# Tuning a minibinder against a mayfly OB domain

The target, from a Replication protein A OB domain-containing protein of Cloeon dipterum: MDILCVRTLGENLKSLVGRNVVLMGFVQSVHSSNSSINLRTTDQIIVNVTFPDSLPDAPTGYIQVWGSVENQCTVNAEDYWQFTSEQPFDEKSYNGAVQAMTSLKDYIHSPQS

The starting minibinder, 94 residues long: GPKIRVYAFQQDPKLKKVIKEVEVEIDGNIVTVTVTDTDGNVYTAVVTMKFKKDDETVNVFVDLEQDGNVTIGVVVDEQITVVKLKPKKKKKHQ

Predicted starting complex, target first:
Amino acid sequence: MDILCVRTLGENLKSLVGRNVVLMGFVQSVHSSNSSINLRTTDQIIVNVTFPDSLPDAPTGYIQVWGSVENQCTVNAEDYWQFTSEQPFDEKSYNGAVQAMTSLKDYIHSPQS
Amino acid sequence: GPKIRVYAFQQDPKLKKVIKEVEVEIDGNIVTVTVTDTDGNVYTAVVTMKFKKDDETVNVFVDLEQDGNVTIGVVVDEQITVVKLKPKKKKKHQ
């Protein structure tokens, strides 16, 4: 049984329902209670991210969330980390790296024959 | 020369070990990435890339995984190289 978080992209959430994930995106909007946000993933999927309690401050910019996938457009987050950098976030390169990391993990964890 | 962008991530927010430093050195077509964590472990990736122009951007993604390994991704245009590295102690005693 693997309880580790899987770094993934928004397009893969449907196949990961019930799994713990690490997801990067840009905060598109924060709901009035500060207990959920709409996150635009690096691959342009709008995901509702819910938190167990109201956040003390509204998150902004790029964030990384850790949580469980409820459905293809909803993640129940345990925590988030706000990305801060002087350099712009290169979503295309990030998505490419995540896809390559996913292929490597599949090969290592699930060798075929 | 090439423009270097470094992104450091962590898969588990509960890990006490975090990435402390990422150094990137480019010598010709060779990109050397040296990562140090707060436990004093060192992770080194040496990758070969093709640079087609002088101001090519090199994106370096460093992911500290829950098992204590580090995954390093180096992206230049559409060239992508990913390596997974086990921790190695830098030095025990002086």

At the outset, the binder's first strand lay against target residues R7, M24, W81, F83 and the Q87–D90 loop, and the turn after it reached the target's W66. Three later strands covered the target helix running from S93 to M101.

Nothing here was measured: every structure was computed, and every binding outcome was inferred from those structures. Each variant carried one substitution in the binder and was compared with the baseline, the best design up to that point. Only an improvement replaced the baseline.

## 1. Y7->W

With Y7->W, the complex was predicted to form more readily, and this variant became the baseline. The first-strand tyrosine had rested against the target's F83 and F89 and hydrogen-bonded to the backbone at P88 and D90. Tryptophan gave up those bonds but kept both aromatic partners and added the target's S85, Q87 and P88. Its broader ring probably covered this patch better. Binder Q11 also gained a hydrogen bond to the target's C5 backbone.

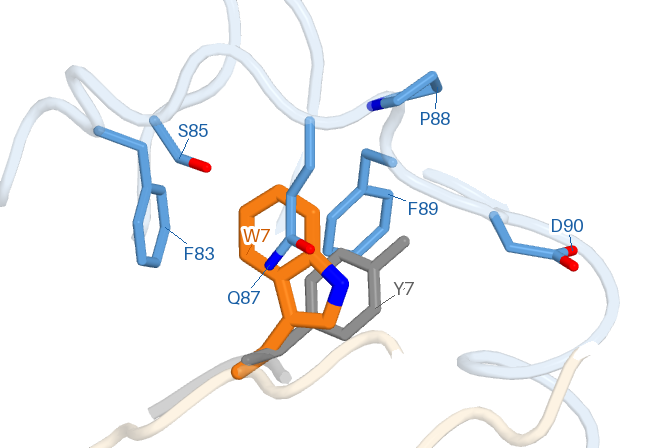
Y7->W beside target F83, S85, Q87, P88, F89 and D90, with the old side chain gray, the new one orange and target residues blue. Dashes in these pictures mark polar contacts in a single prediction; the text goes by what most predictions agree on, which may be fewer bonds.

## 2. F61->W

Our model estimated that F61->W diminished binding. On the fifth strand, phenylalanine had leaned on the target's S93 and Y94. Tryptophan added the target's F89 and A97 and a hydrogen bond to S93, but binder V6 and Q10 lost backbone bonds to the target's Q87 and W66. The larger ring may have nudged the first strand out of position.

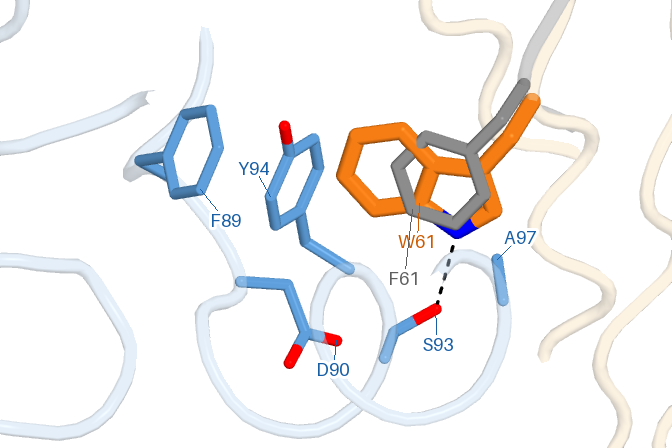
F61->W with target F89, S93, Y94 and A97.

## 3. N59->F

Per the model, N59->F probably impaired recognition of the target severely. This fifth-strand asparagine had hydrogen-bonded to the target's D90 and S93. Phenylalanine touched the target's S93 and Y94 but could make neither bond, and binder V6 lost its backbone bond to target Q87. A bulky, nonpolar ring seemed ill suited to this polar spot.

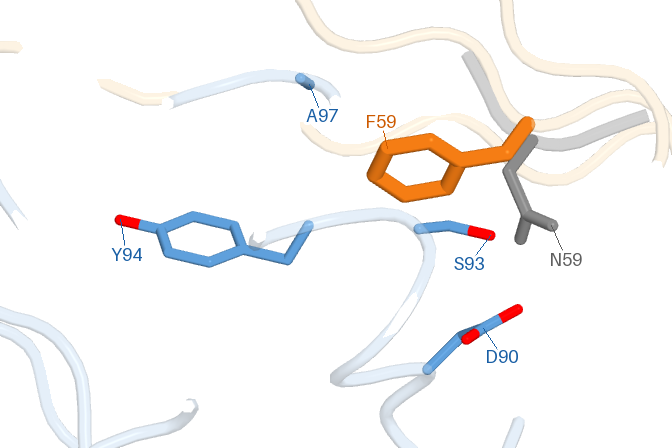
N59->F with target D90, S93, Y94 and A97.

## 4. R5->K

After R5->K, the complex was expected to form less readily. Arginine, early in the first strand, had lain across the target's Q87 and P88, whereas lysine reached only Q87. Binder Q10 and Q11 also lost contacts with the target's W81 and C5. Since the charge was unchanged, arginine's flat end group was probably what mattered.

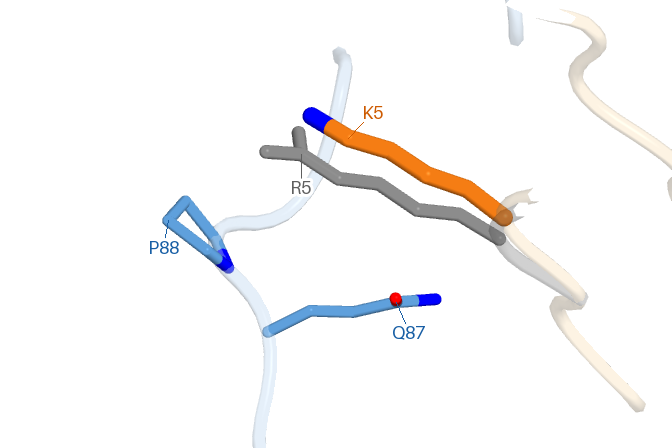
R5->K with target Q87 and P88.

## 5. D12->K

The model estimated that D12->K boosted binding, so the lysine joined W7 in the baseline. In the loop after the first strand, aspartate had sat near the target's D2, placing two negative charges together. Lysine formed a salt bridge with D2 and also lay against the target's C5. Turning repulsion into attraction was the likely benefit.

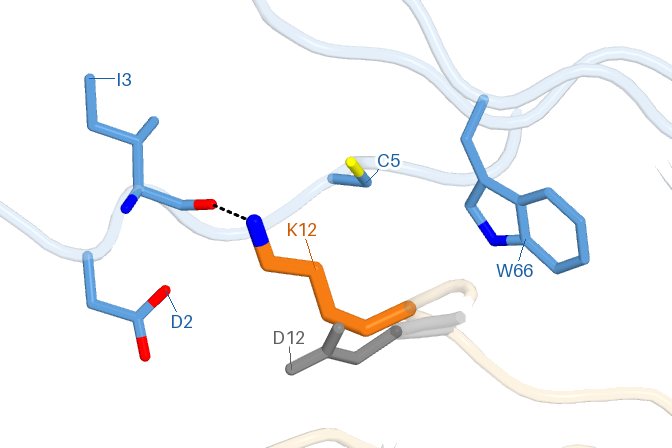
D12->K with target D2, I3, C5 and W66.

## 6. W7->M

According to the model, W7->M probably did great harm to recognition. Methionine still met the target's F83 and F89 but lost S85 and Q87. Binder R5 left the target's P88, and binder Q10 and Q11 lost hydrogen bonds to the target's W66 and C5. A flexible hydrophobic chain was apparently no replacement for a broad, rigid ring.

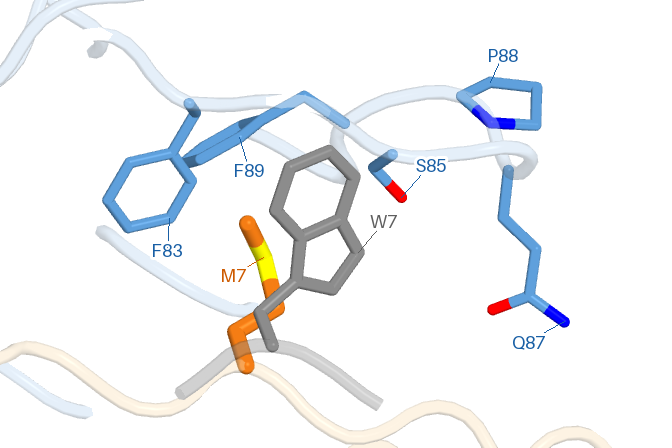
W7->M with target F83, S85, Q87, P88 and F89.

## 7. W7->T

With W7->T, the complex was predicted to form less readily. Short threonine only grazed the target's F83 and F89 and missed S85 and Q87, again suggesting a need for a large ring. Size alone did not set the order, however: threonine cost less than the longer methionine, perhaps because the neighbouring contacts survived.

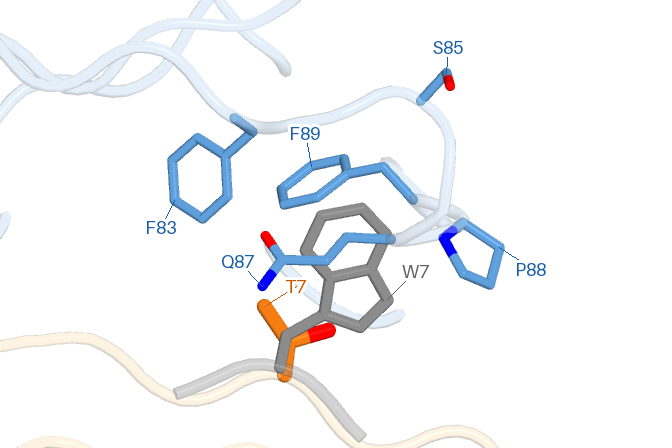
W7->T with target F83, S85, Q87, P88 and F89.

## 8. N59->D

Our model estimated that N59->D sharply diminished binding. Aspartate kept the hydrogen bond to the target's S93, but replaced the one to D90 with a close approach of like charges. Binder R5 left the target's P88 for a salt bridge with D90, and binder E78 lost its bridge to target K92. Together with the phenylalanine variant, this suggested that the position suited a small, neutral, polar residue.

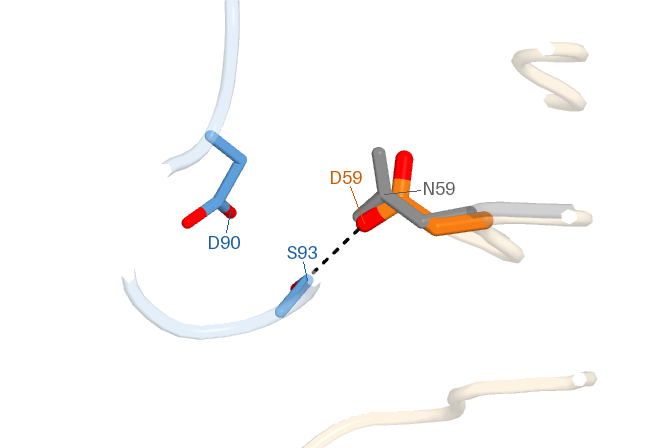
N59->D with target D90 and S93.

## 9. E65->Y

Per the model, E65->Y probably left recognition intact, and the baseline kept its glutamate. Neither side chain made a lasting contact with the target from this fifth-strand position, so the added ring presumably had nothing to contribute.

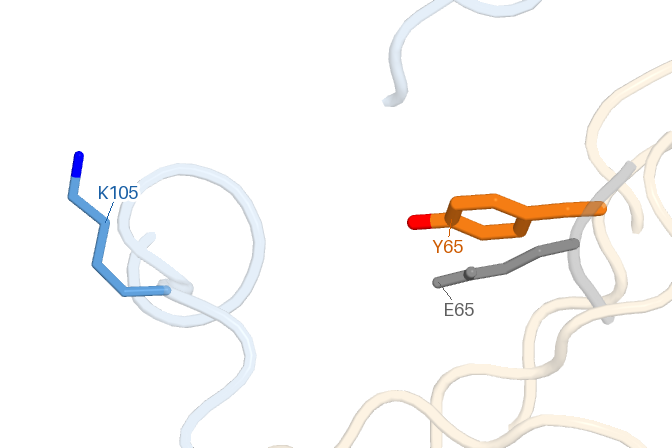
E65->Y with target K105.

## 10. F61->L

Following F61->L, the complex was expected to form far less readily. Phenylalanine had spanned the target's S93, Y94 and A97, while leucine touched only Y94. With tryptophan also predicted to be worse, phenylalanine appeared to be the best fit: wide enough to cover the helix without disturbing the first strand.

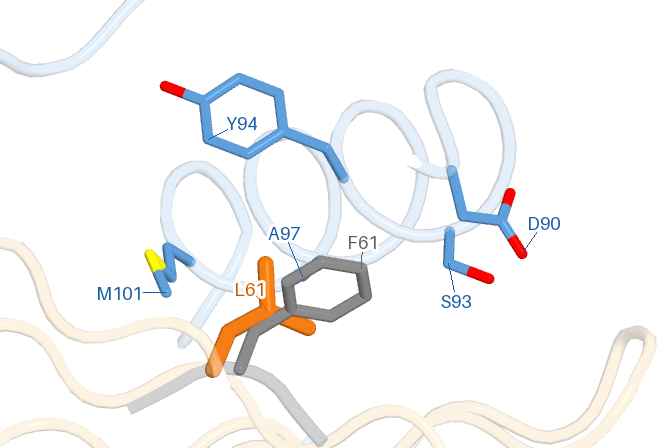
F61->L with target S93, Y94 and A97.

## 11. Q11->H

The model estimated that Q11->H diminished binding. This loop glutamine had lain against the target's C5 and bonded to its backbone, while its own backbone bonded to the target's W66. Histidine lost all of these and touched the target's V22 instead. The ring may have pulled the loop off its anchors.

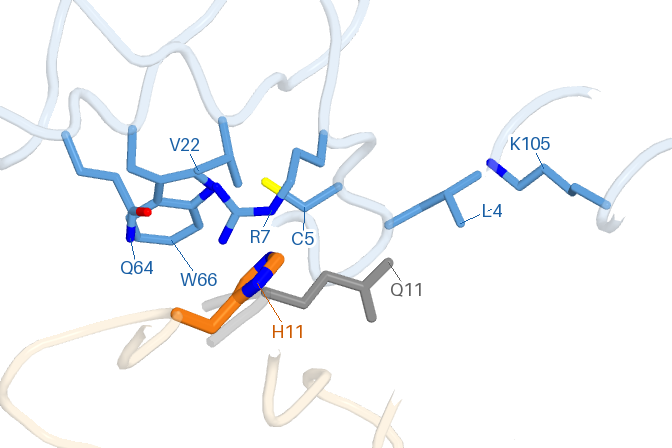
Q11->H with target C5, V22 and W66.

## 12. P13->F

In the model, P13->F probably impaired recognition badly. The loop proline had nestled against the target's W66 and D79, and phenylalanine retained only W66. Binder Q10 and Q11 lost hydrogen bonds to the target's W66 and C5, and binder R5 slipped off target P88. Proline restricts the backbone, so it may have held the loop in shape for its neighbours.

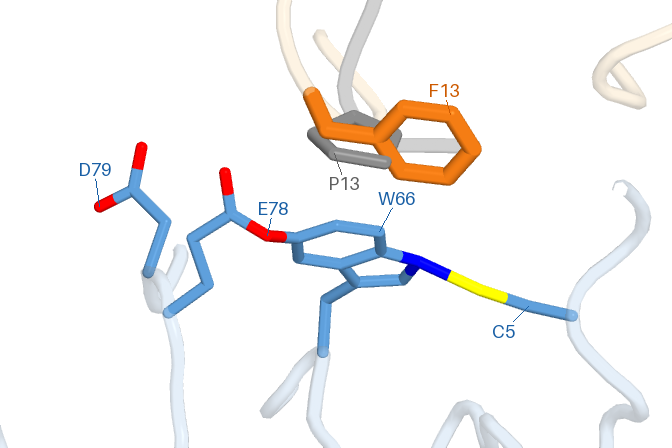
P13->F with target C5, W66, E78 and D79.

## 13. Q11->V

With Q11->V, the complex was predicted to form about as readily, so the baseline stood. Valine lost the contacts with the target's C5, and binder K12 lost its salt bridge to target D2, while binder D63 gained a contact with target R7. Unlike histidine, valine preserved the backbone bond to the target's W66, suggesting that this bond mattered more than the glutamine side chain.

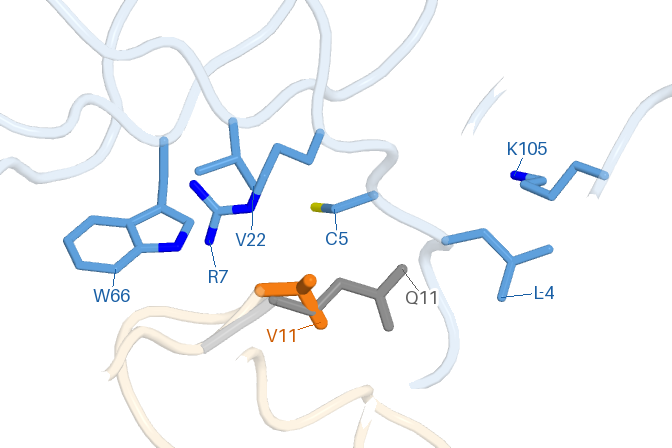
Q11->V with target C5, V22 and W66.

## 14. T71->A

Our model estimated that T71->A boosted binding, and the alanine was carried forward with W7 and K12. Both residues touched the target's M101 from the sixth strand, so the local contact did not explain the gain. Elsewhere, binder T44 gained a backbone bond to target S110, and binder E65 now lay against and hydrogen-bonded to target Y107. Binder K12 lost its bridge to target D2, and binder N59 its bond to target S93. The smaller side chain may have let the target's C-terminal loop settle onto the binder.

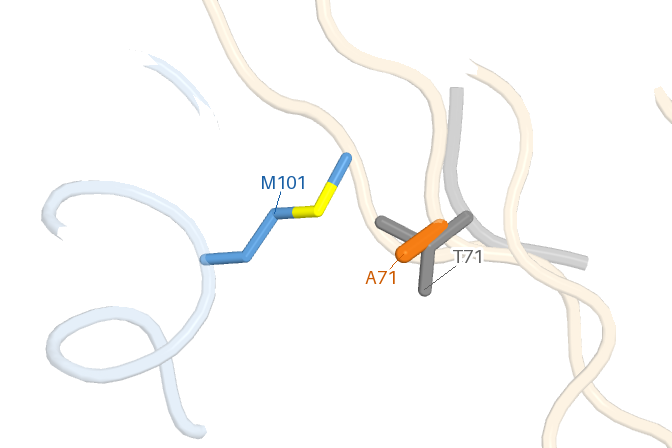
T71->A with target M101.

## 15. R5->H

Per the model, R5->H probably left recognition intact, and arginine was retained. Histidine covered the target's Q87 and P88 as arginine had, and binder W7 picked up P88 too. Set beside the lysine variant, this suggested that a flat group reaching both residues counted for more than positive charge.

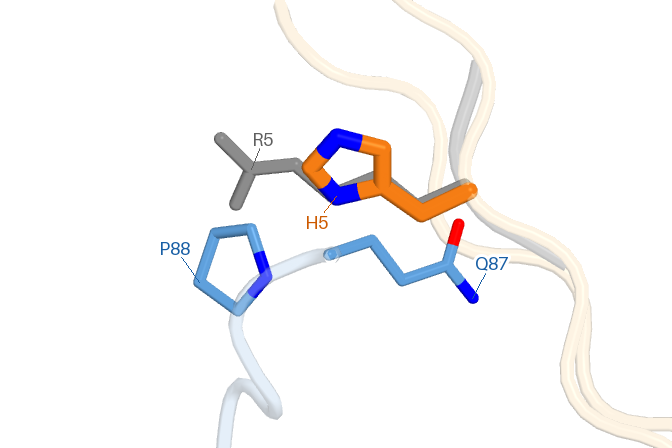
R5->H with target Q87 and P88.

## 16. L85->V

After L85->V, the complex was expected to form less readily. Leucine, on the seventh strand, had pressed against the target's I108, whereas the shorter valine found no stable partner. Binder T44 and E65 also lost their links to the target's S110 and Y107. Leucine's reach probably helped pin down that whole loop.

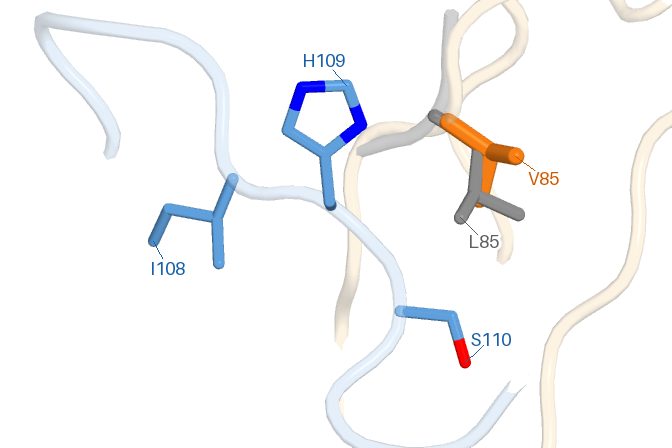
L85->V with target I108, H109 and S110.

## 17. K84->Y

The model estimated that K84->Y diminished binding. This seventh-strand lysine had lain along the target's M101, L104 and Y107, hydrogen-bonded to the backbone of M101 and L104, and paired its own backbone with target I108. Tyrosine touched only the target's L104 and K105. Binder E65 swapped target Y107 for a salt bridge with K105, and binder T44 lost target S110. Lysine's slender chain and charged tip seemed better suited to the backbone carbonyls where the helix ends.

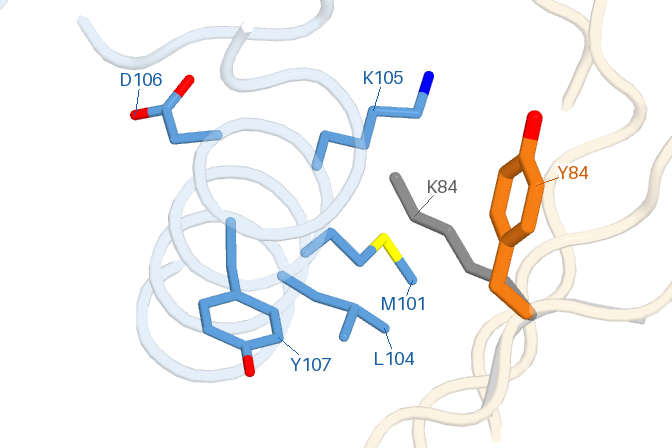
K84->Y with target M101, L104, K105 and Y107.

## 18. F9->E

According to the model, F9->E probably impaired recognition drastically. Phenylalanine had projected from the first strand into a pocket lined by the target's R7, M24, Q64, F83 and Y94. With glutamate, the binder could not be placed reliably, so its contacts were unknown. Removing the ring and putting a charge in a largely nonpolar pocket was the likely cause, despite the target's nearby R7.

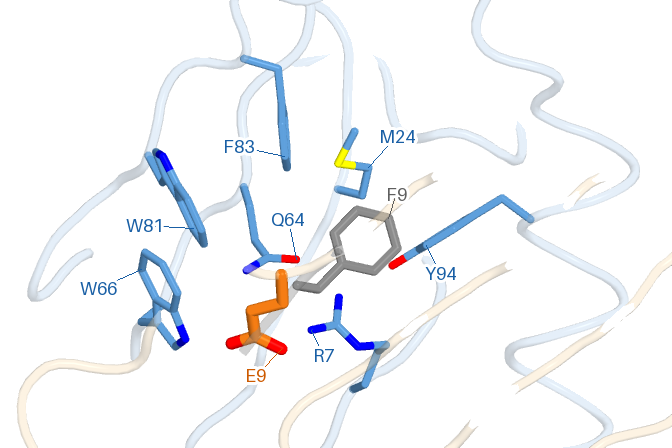
F9->E laid onto the earlier design's pose, with target R7, M24, Q64, F83 and Y94.

## The final design

The best design was variant 14, combining Y7->W, D12->K and T71->A. It was predicted to bind far better than the starting binder, and its interface was modelled with confidence.

Its sequence: GPKIRVWAFQQKPKLKKVIKEVEVEIDGNIVTVTVTDTDGNVYTAVVTMKFKKDDETVNVFVDLEQDGNVAIGVVVDEQITVVKLKPKKKKKHQ

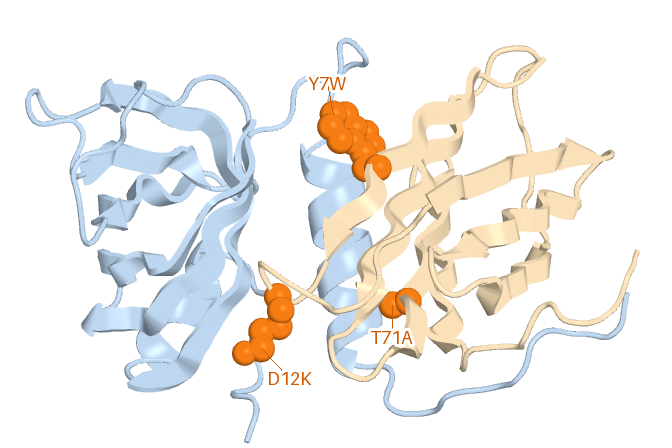
The whole final complex, with the target pale blue, the binder pale orange and the side chains that differ from the start as orange spheres.

## What this target wants from a binder

The predictions favored three aromatic anchors on the binder: tryptophan at 7 against the target's F83 and F89, phenylalanine at 9 in the pocket by M24 and Y94, and phenylalanine at 61 on the helix. Position 5 suited a flat group, arginine or histidine, across the target's Q87 and P88. Position 59 did best with neutral asparagine beside the target's S93.

In the binder's loop, the predictions favored proline at 13 and a residue at 11, glutamine or valine, that preserved the backbone bond to target W66. Lysine was preferred to aspartate at 12. Its salt bridge did not persist, and it ended up contacting the target's I3 backbone and C5, so removing the repulsion may have mattered more.

At the other edge, the predictions favored alanine at 71 over the target's M101, with lysine at 84 and leucine at 85 holding the target's C-terminal loop.

They disfavored acids near the target's D2 or D90 or in the F9 pocket, nonaromatic replacements for the anchors, and shortening L85. New or larger rings at binder positions 11, 13, 59, 61 and 84 also fared worse in the model, often while costing contacts elsewhere in the interface.